User: My target is a WbuC cupin-fold metalloprotein from Gammaproteobacteria, and my binder is a nanobody. Where do they meet?

Target: MIKLDENFYQALLADAELSCRKRAHKNLHKSPNEPVQRLCIALKRGTYVRPHQHLQANKWELIMALKGAVELVIFDDQGAVLQKIRLAPDGPTSAVELEPGSWHTLAPVTRDAVIFEVKEGPYTPAQSSDFAEWAPPEGDKTVEHFLQWLGDATVGDRFTQNH

Starting nanobody: EVQLVESGGGLVKPGGSLRLSCAASGRIDDNYALAWFRQAPGKEREFVSAILRVDYTLYADSVKGRFTISRDNAKNSLYLQMNSLRAEDTAVYYCAATTDYWGLLLPEDYDYWGQGTLVTVSS

Predicted structure:
């Protein structure tokens, strides 16, 4: 039995704080080959999840907020914002199921956030083409600008050097 | 804090073999993906191999069939057995770790890095 309780969340958030990327994952499934992948992700303010898609498998993905709040941002294939959805356990929307091939990212809107993901397995590593070319790679010096833009962006906006 | 230290590099002739080791300290458990990357002089760091829970493994096409990744969680260690070495395998080899399994194929997908060990394949 694995309880997703406050002690669990605080341990995962502590691991996220120590990471240079300010996030940490905990898989509940034992093997990457399992048909149902279940994981918790702790995200701390400042983490950057590069916009990405899951095109290479016929895989649904459920994202649920367990602690704090995140903003899920959906893009078209050119990087224009299509939708922004706030996920919080006590808000109007607590979870979303994504179709395969949706360009998306997540950003914490609270200092600390924990999400739960359920997705179809088996695990398949992302290809370089699964990361958005119109968004900076992780570790790039423009990441801070991108995160600031993302917080302010509205439907139809794109990240460009002209922002 | 997670620290990674590679060893086992050296000079070897083409067709030879080497075994690399990476000793991990800190809170490395089976929730971590562990990987080897390499960097040849003047080139960017490139993916070699990764290992996940229950010995799930990934290999770059260029090393498939020649290299074998393994881990020993009791010893907090990662290994790379390199057989049939070629001149193009000459590089500094790096150990890396992350809990984030999104990509695993790119250097920016990893949170912790070792300092590297040099492998030279030369006649």

Reply: The site is mostly loops and strands, taking in target Ser19 to Asn33, Tyr123 to Phe131, and His52, His54 and Glu138. Numbering is sequential along each chain, with no antibody scheme. The structures here are modeled, so every effect on binding is a prediction rather than a measurement.

User: Is the nanobody's Thr98→Gly mutant predicted to bind the target more strongly?

Reply: No, it is predicted to bind more weakly than the parent, meaning the best design so far. Thr98 in CDR3 hydrogen-bonds to target Arg21, whereas glycine has no side chain and makes no lasting contact. The missing bond may explain the drop.

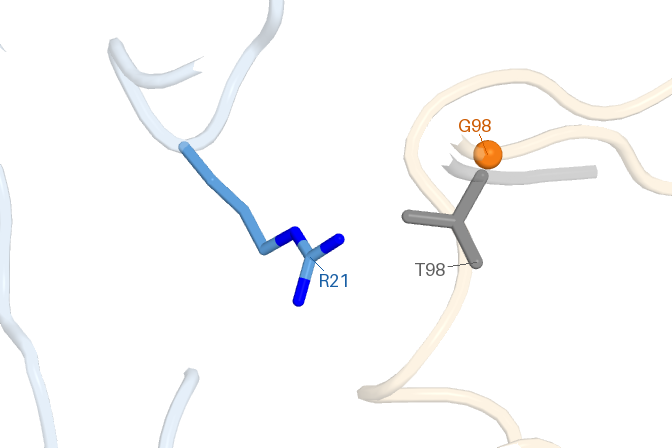
Thr98→Gly is shown beside target Arg21, with the old side chain gray, the new residue orange and the target blue. Only one of the repeated predictions is pictured each time, with dashes for its possible hydrogen bonds; the text follows the consensus of the predictions, so the two can differ.

User: Tell me if Thr99→Leu compromises binding.

Reply: Yes, predicted binding is compromised. Thr99 in CDR3 rests against target His25 and hydrogen-bonds to its backbone. Leucine touches target Asp15 and Ala24 and bonds to His25 only backbone to backbone. Binder Asn31 and Tyr101 also lose hydrogen bonds, suggesting that the larger side chain unsettles its surroundings.

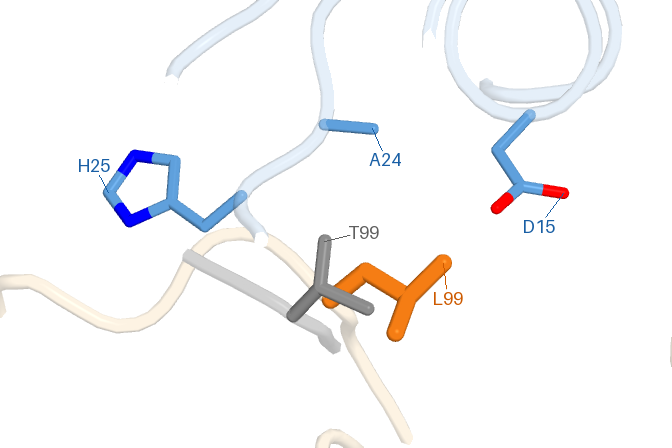
Thr99→Leu is shown with target Asp15, Ala24 and His25.

User: Does Leu58→Phe cost us anything in binding?

Reply: No cost; modeled binding holds, and the parent stays. This CDR2 position keeps its contact with target Pro125, and the ring also reaches Tyr123. However, binder Tyr56 and Leu104 lose their hold on that tyrosine, so the changes may cancel.

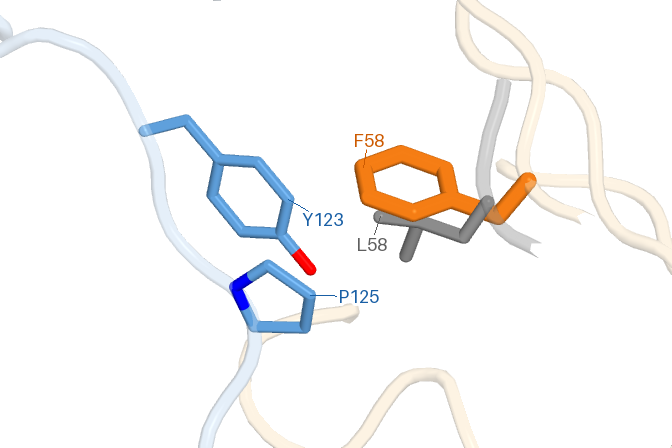
Leu58→Phe is shown with target Tyr123 and Pro125.

User: Is Asn31→Thr + Leu52→Glu expected to bind more strongly?

Reply: No, it is expected to bind far more weakly. In the parent, CDR1's Asn31 hydrogen-bonds to the backbone of target His25 and Asn27, while CDR2's Leu52 lies against target Pro32 and Tyr123. The mutant cannot be placed reliably. Shortening a bonding side chain or putting charge against those rings could each hurt.

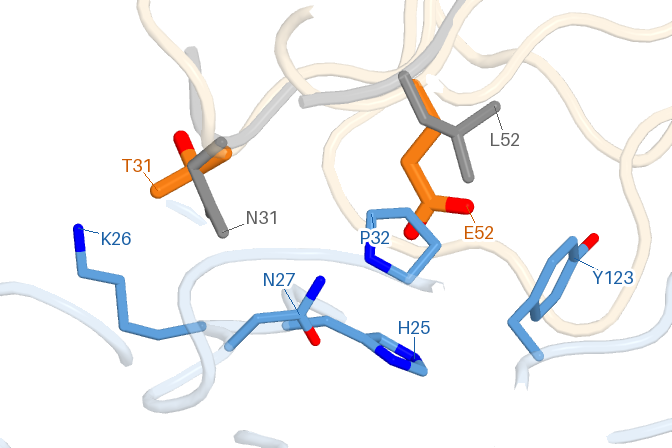
Asn31→Thr + Leu52→Glu is overlaid on the parent's pose, with target His25, Lys26, Asn27, Pro32 and Tyr123.

User: Tell me if Val54→His compromises binding.

Reply: It doesn't; it strengthens predicted binding, and this mutant becomes the parent. Val54 in CDR2 has no stable contact with the target, while histidine meets target Ser31. A longer, more polar side chain plausibly suits this polar loop.

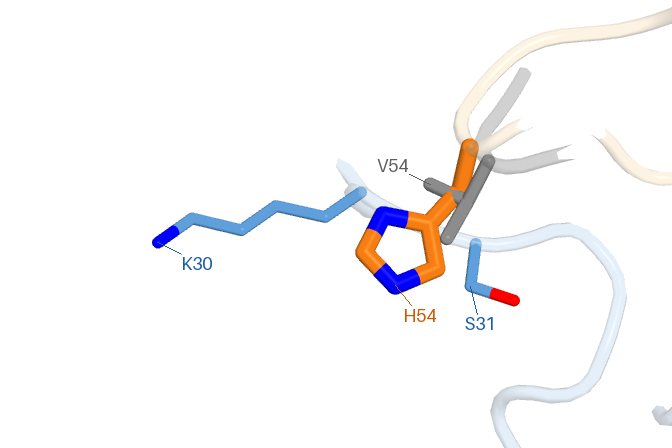
Val54→His is shown with target Lys30 and Ser31.

User: Does Thr99→Tyr + Asp109→Glu cost us anything?

Reply: Yes, predicted binding falls sharply. In the parent's CDR3, Thr99 bonds to target His25 and the backbone of Asp109 to target Arg21. No dependable arrangement emerges for the mutant. Tyrosine may be too bulky, but the two swaps' effects cannot be separated.

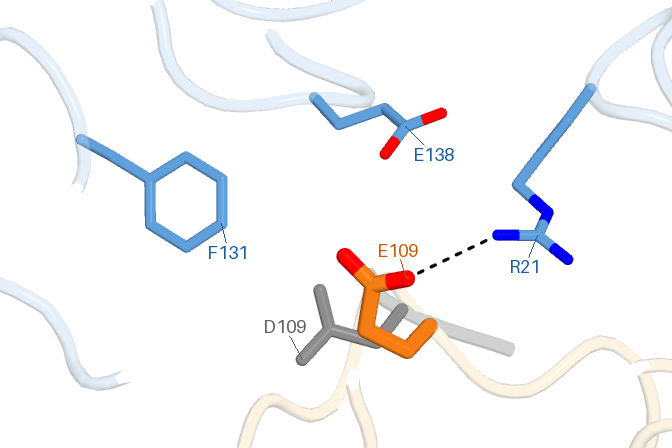
Asp109→Glu is shown with target Arg21, Phe131 and Glu138.

User: Is Thr99→Glu + Tyr112→Trp predicted to bind more strongly?

Reply: No, it is predicted to bind much more weakly. The nanobody sits differently, and neither new CDR3 residue keeps a steady contact. Thr99's bond to target His25 and Tyr112's contact with target Ser19 both disappear, and either loss could contribute.

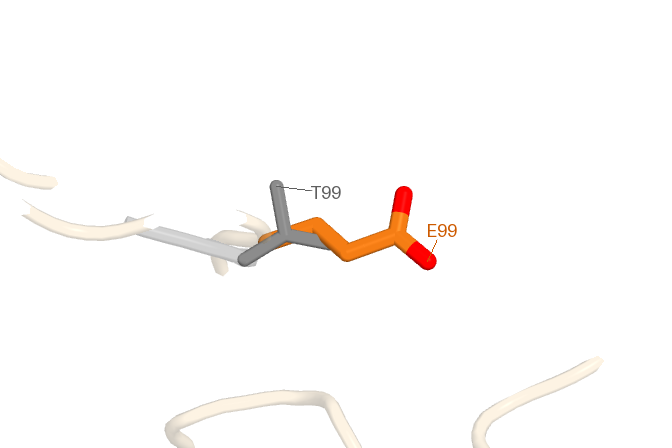
Thr99→Glu is shown with the parent overlaid on the mutant's pose and no target residue near enough to draw.

User: Tell me if Asp100→Gln compromises binding.

Reply: Yes, modeled binding is severely compromised. Asp100 in CDR3 forms salt bridges with target Arg21 and Arg23. Neutral glutamine still touches target His25 but forms neither bridge, and binder Tyr101 loses its packing against target Tyr123. The negative charge appears to be what matters.

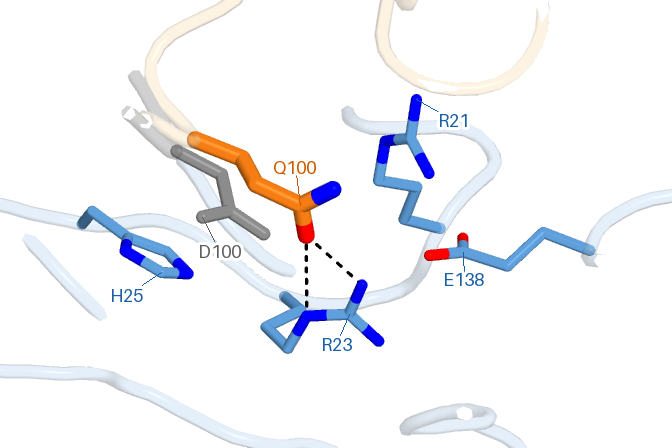
Asp100→Gln is shown with target Arg21, Arg23, His25 and Glu138.

User: Does Leu104→Trp + Asp111→Trp cost us any binding?

Reply: Yes, a large loss is predicted. In the parent's CDR3, Leu104 contacts target Tyr123, while Asp111 hydrogen-bonds to target Ser19 and pairs with Arg21's charge. The mutant's placement is uncertain, so crowding by two large rings and loss of the acid are only possible explanations.

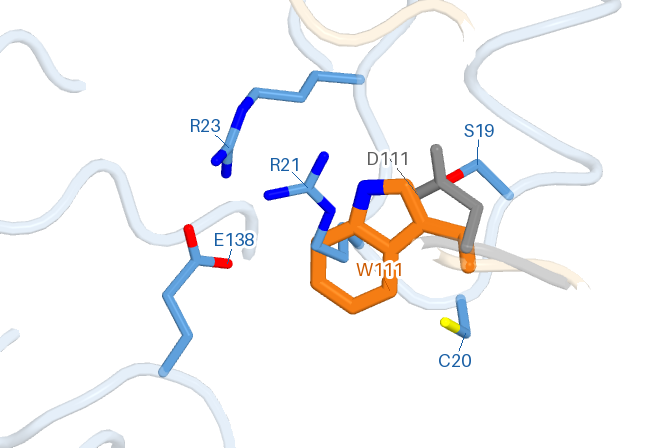
Asp111→Trp is overlaid on the parent's pose, with target Ser19, Cys20, Arg21, Arg23 and Glu138.

User: Is Thr99→His expected to bind more strongly?

Reply: No, far weaker binding is expected, with no trustworthy pose to inspect. Leucine, tyrosine, glutamate and histidine are all larger than threonine, and all appear in poorer mutants, though only leucine and histidine appear alone. A small side chain with a hydroxyl probably fits best against the backbone of target His25.

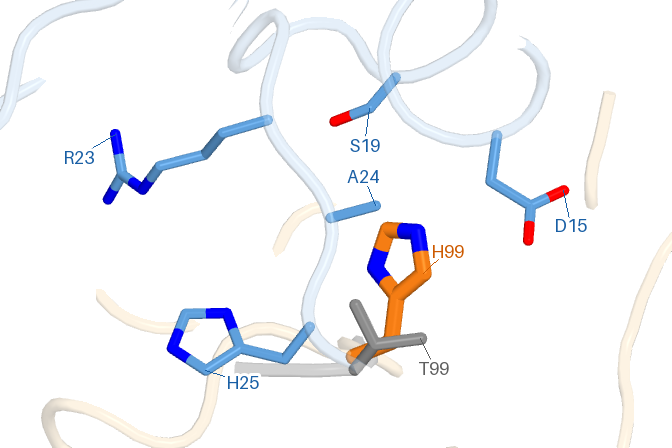
Thr99→His is shown with target Asp15, Ser19, Arg23, Ala24 and His25.

User: Tell me if Leu104→Val compromises binding.

Reply: It doesn't; predicted binding strengthens, and Val104 joins His54 in the parent. Leucine leans on target Tyr123, whereas the shorter valine only grazes Tyr123 and Pro125. Binder Trp102 now meets target Pro125, binder Leu106 meets target Phe131, and binder Asp109 forms a salt bridge with target Arg21. CDR3 may settle better around the smaller residue, although binder Leu58 leaves target Pro125 and Asp100 loses its bridge to target Arg23.

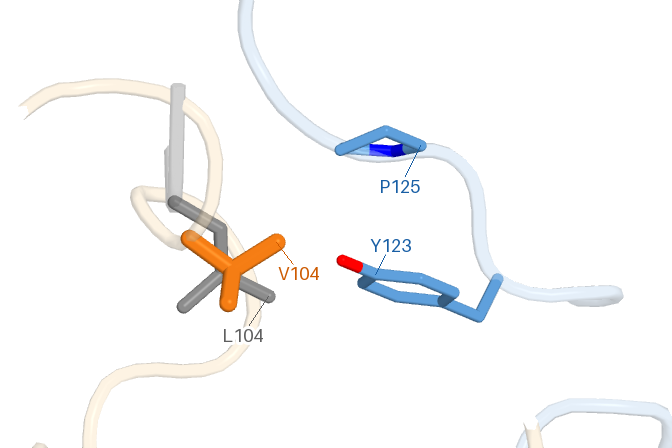
Leu104→Val is shown with target Tyr123 and Pro125.

User: Does Leu58→Gly + Tyr101→Leu cost us anything?

Reply: Yes, computed binding drops steeply. Leu58 only brushes target Tyr123 in this parent, but CDR3's Tyr101 lies against target Asn27 and Tyr123 and bonds to the latter through its own backbone. The mutant has no convincing pose. Losing the ring could hurt, as could loosening CDR2 with glycine.

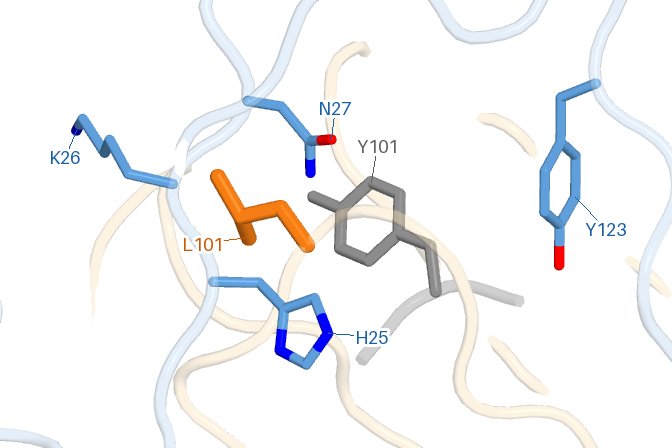
Tyr101→Leu is overlaid on the parent's pose, with target His25, Lys26, Asn27 and Tyr123.

User: Is Tyr32→Asp predicted to bind more strongly?

Reply: No, it is predicted to bind far more weakly. Tyr32 in CDR1 has no persistent target contact and the mutant cannot be positioned confidently, so contacts don't explain this. The ring might support the nanobody's own loops.

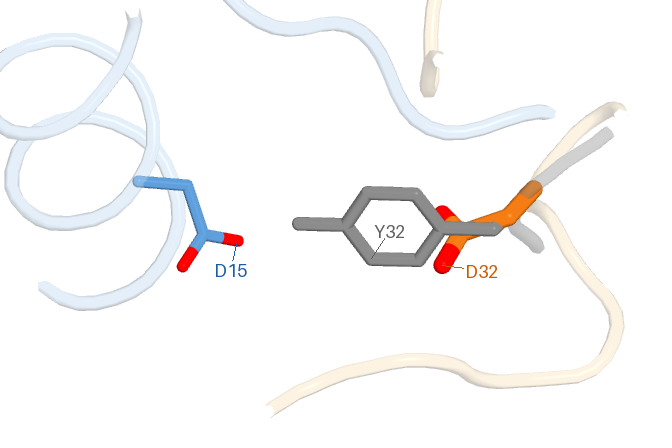
Tyr32→Asp is shown with target Asp15.

User: Tell me if Tyr101→Trp + Asp109→Gly compromises binding.

Reply: It doesn't; modeled binding strengthens, and both swaps enter the parent. Tryptophan keeps tyrosine's contacts and extends to target His29 and Pro32. Glycine keeps the backbone bond to target Arg21, giving up a salt bridge but removing a negative charge near target Glu138. Binder Asn31 and Thr99 also gain hydrogen bonds to target Asn27. Broader packing and reduced repulsion could both help, and neither swap can take sole credit.

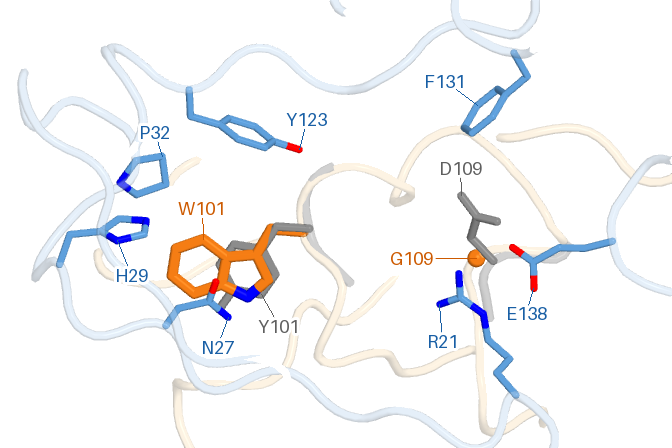
Tyr101→Trp + Asp109→Gly is shown with target Arg21, Asn27, His29, Pro32, Tyr123, Phe131 and Glu138.

User: Does Gly109→Tyr cost us any binding?

Reply: No cost is predicted, but no gain either, so glycine stays. Tyrosine retains the backbone bond to target Arg21 and adds contacts with target Phe131 and Glu138. Arg21 gains a salt bridge to binder Asp111 but loses packing from Asp100 and a bond from Glu108, perhaps an even trade.

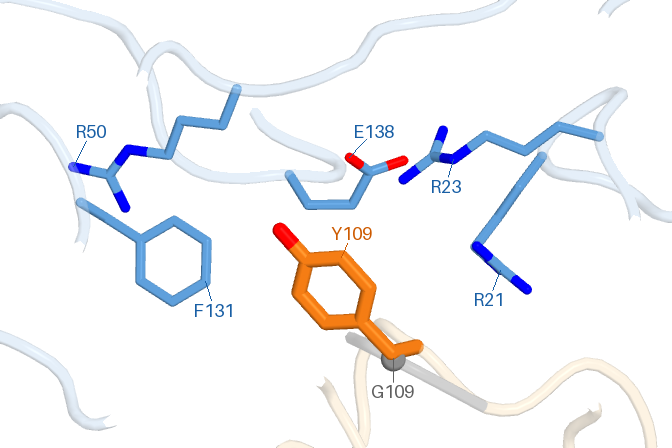
Gly109→Tyr is shown with target Arg21, Arg23, Arg50, Phe131 and Glu138.

User: Is Tyr56→Phe + Glu108→Asp predicted to bind more strongly?

Reply: No, predicted binding is comparable, and the parent stays. In CDR2, phenylalanine covers target Pro32, Asn33 and Tyr123 as tyrosine does, suggesting that the hydroxyl is dispensable. In CDR3, aspartate still touches target Glu138 but lacks glutamate's backbone bond to target Arg21. Binder Arg27 also loses a salt bridge to target Asp15, with little apparent effect.

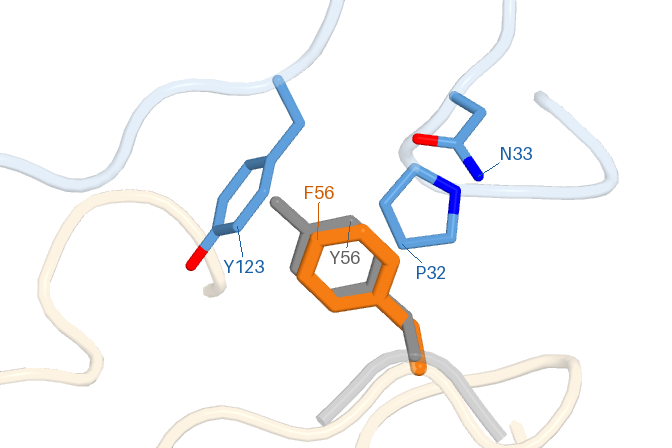
Tyr56→Phe is shown with target Pro32, Asn33 and Tyr123.

User: Which design comes out best overall?

Reply: The one carrying Val54→His + Tyr101→Trp + Leu104→Val + Asp109→Gly. Its predicted binding is far better than the start's, and its interface is modeled with confidence.

Its sequence: EVQLVESGGGLVKPGGSLRLSCAASGRIDDNYALAWFRQAPGKEREFVSAILRHDYTLYADSVKGRFTISRDNAKNSLYLQMNSLRAEDTAVYYCAATTDWWGVLLPEGYDYWGQGTLVTVSS

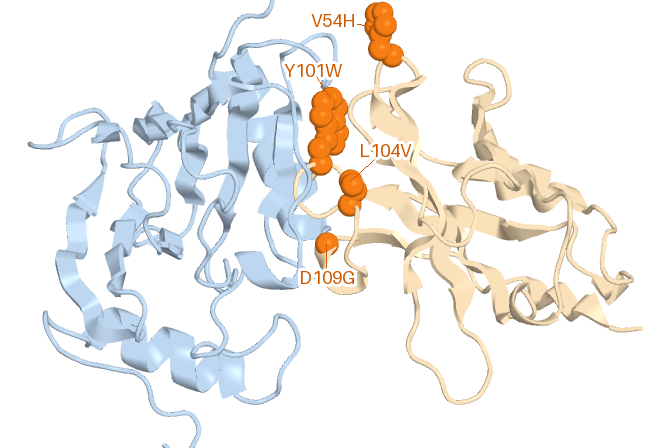
The whole complex is shown with the target pale blue, the binder pale orange and the side chains that differ from the start as orange spheres.

User: What does this target want from a binder?

Reply: The predictions favor a CDR3 with threonines at 98 and 99, bonding to target Arg21 and His25, and an acid at 100 facing Arg21. They favor large aromatics next: Trp101 against target Asn27, His29, Pro32 and Tyr123, and the unvaried Trp102 across target His52, His54, Pro125 and Phe131. In the other loops, polar Asn31 and Arg53 bond to the target's backbone, while Leu52 and a ring at 56 cover target Pro32 and Tyr123.

Histidine is preferred to valine at binder position 54, although its Ser31 contact does not persist in the best design, and compact valine is preferred to leucine at 104. Position 109 bonds through its backbone and accepts glycine or tyrosine. The predictions argue against enlarging Thr99, stripping Thr98 to glycine, neutralizing Asp100 or replacing Tyr32 with aspartate. Charge at 52, loss of the ring at 101 and tryptophans at 104 and 111 also look unfavorable, though that evidence comes only from paired swaps.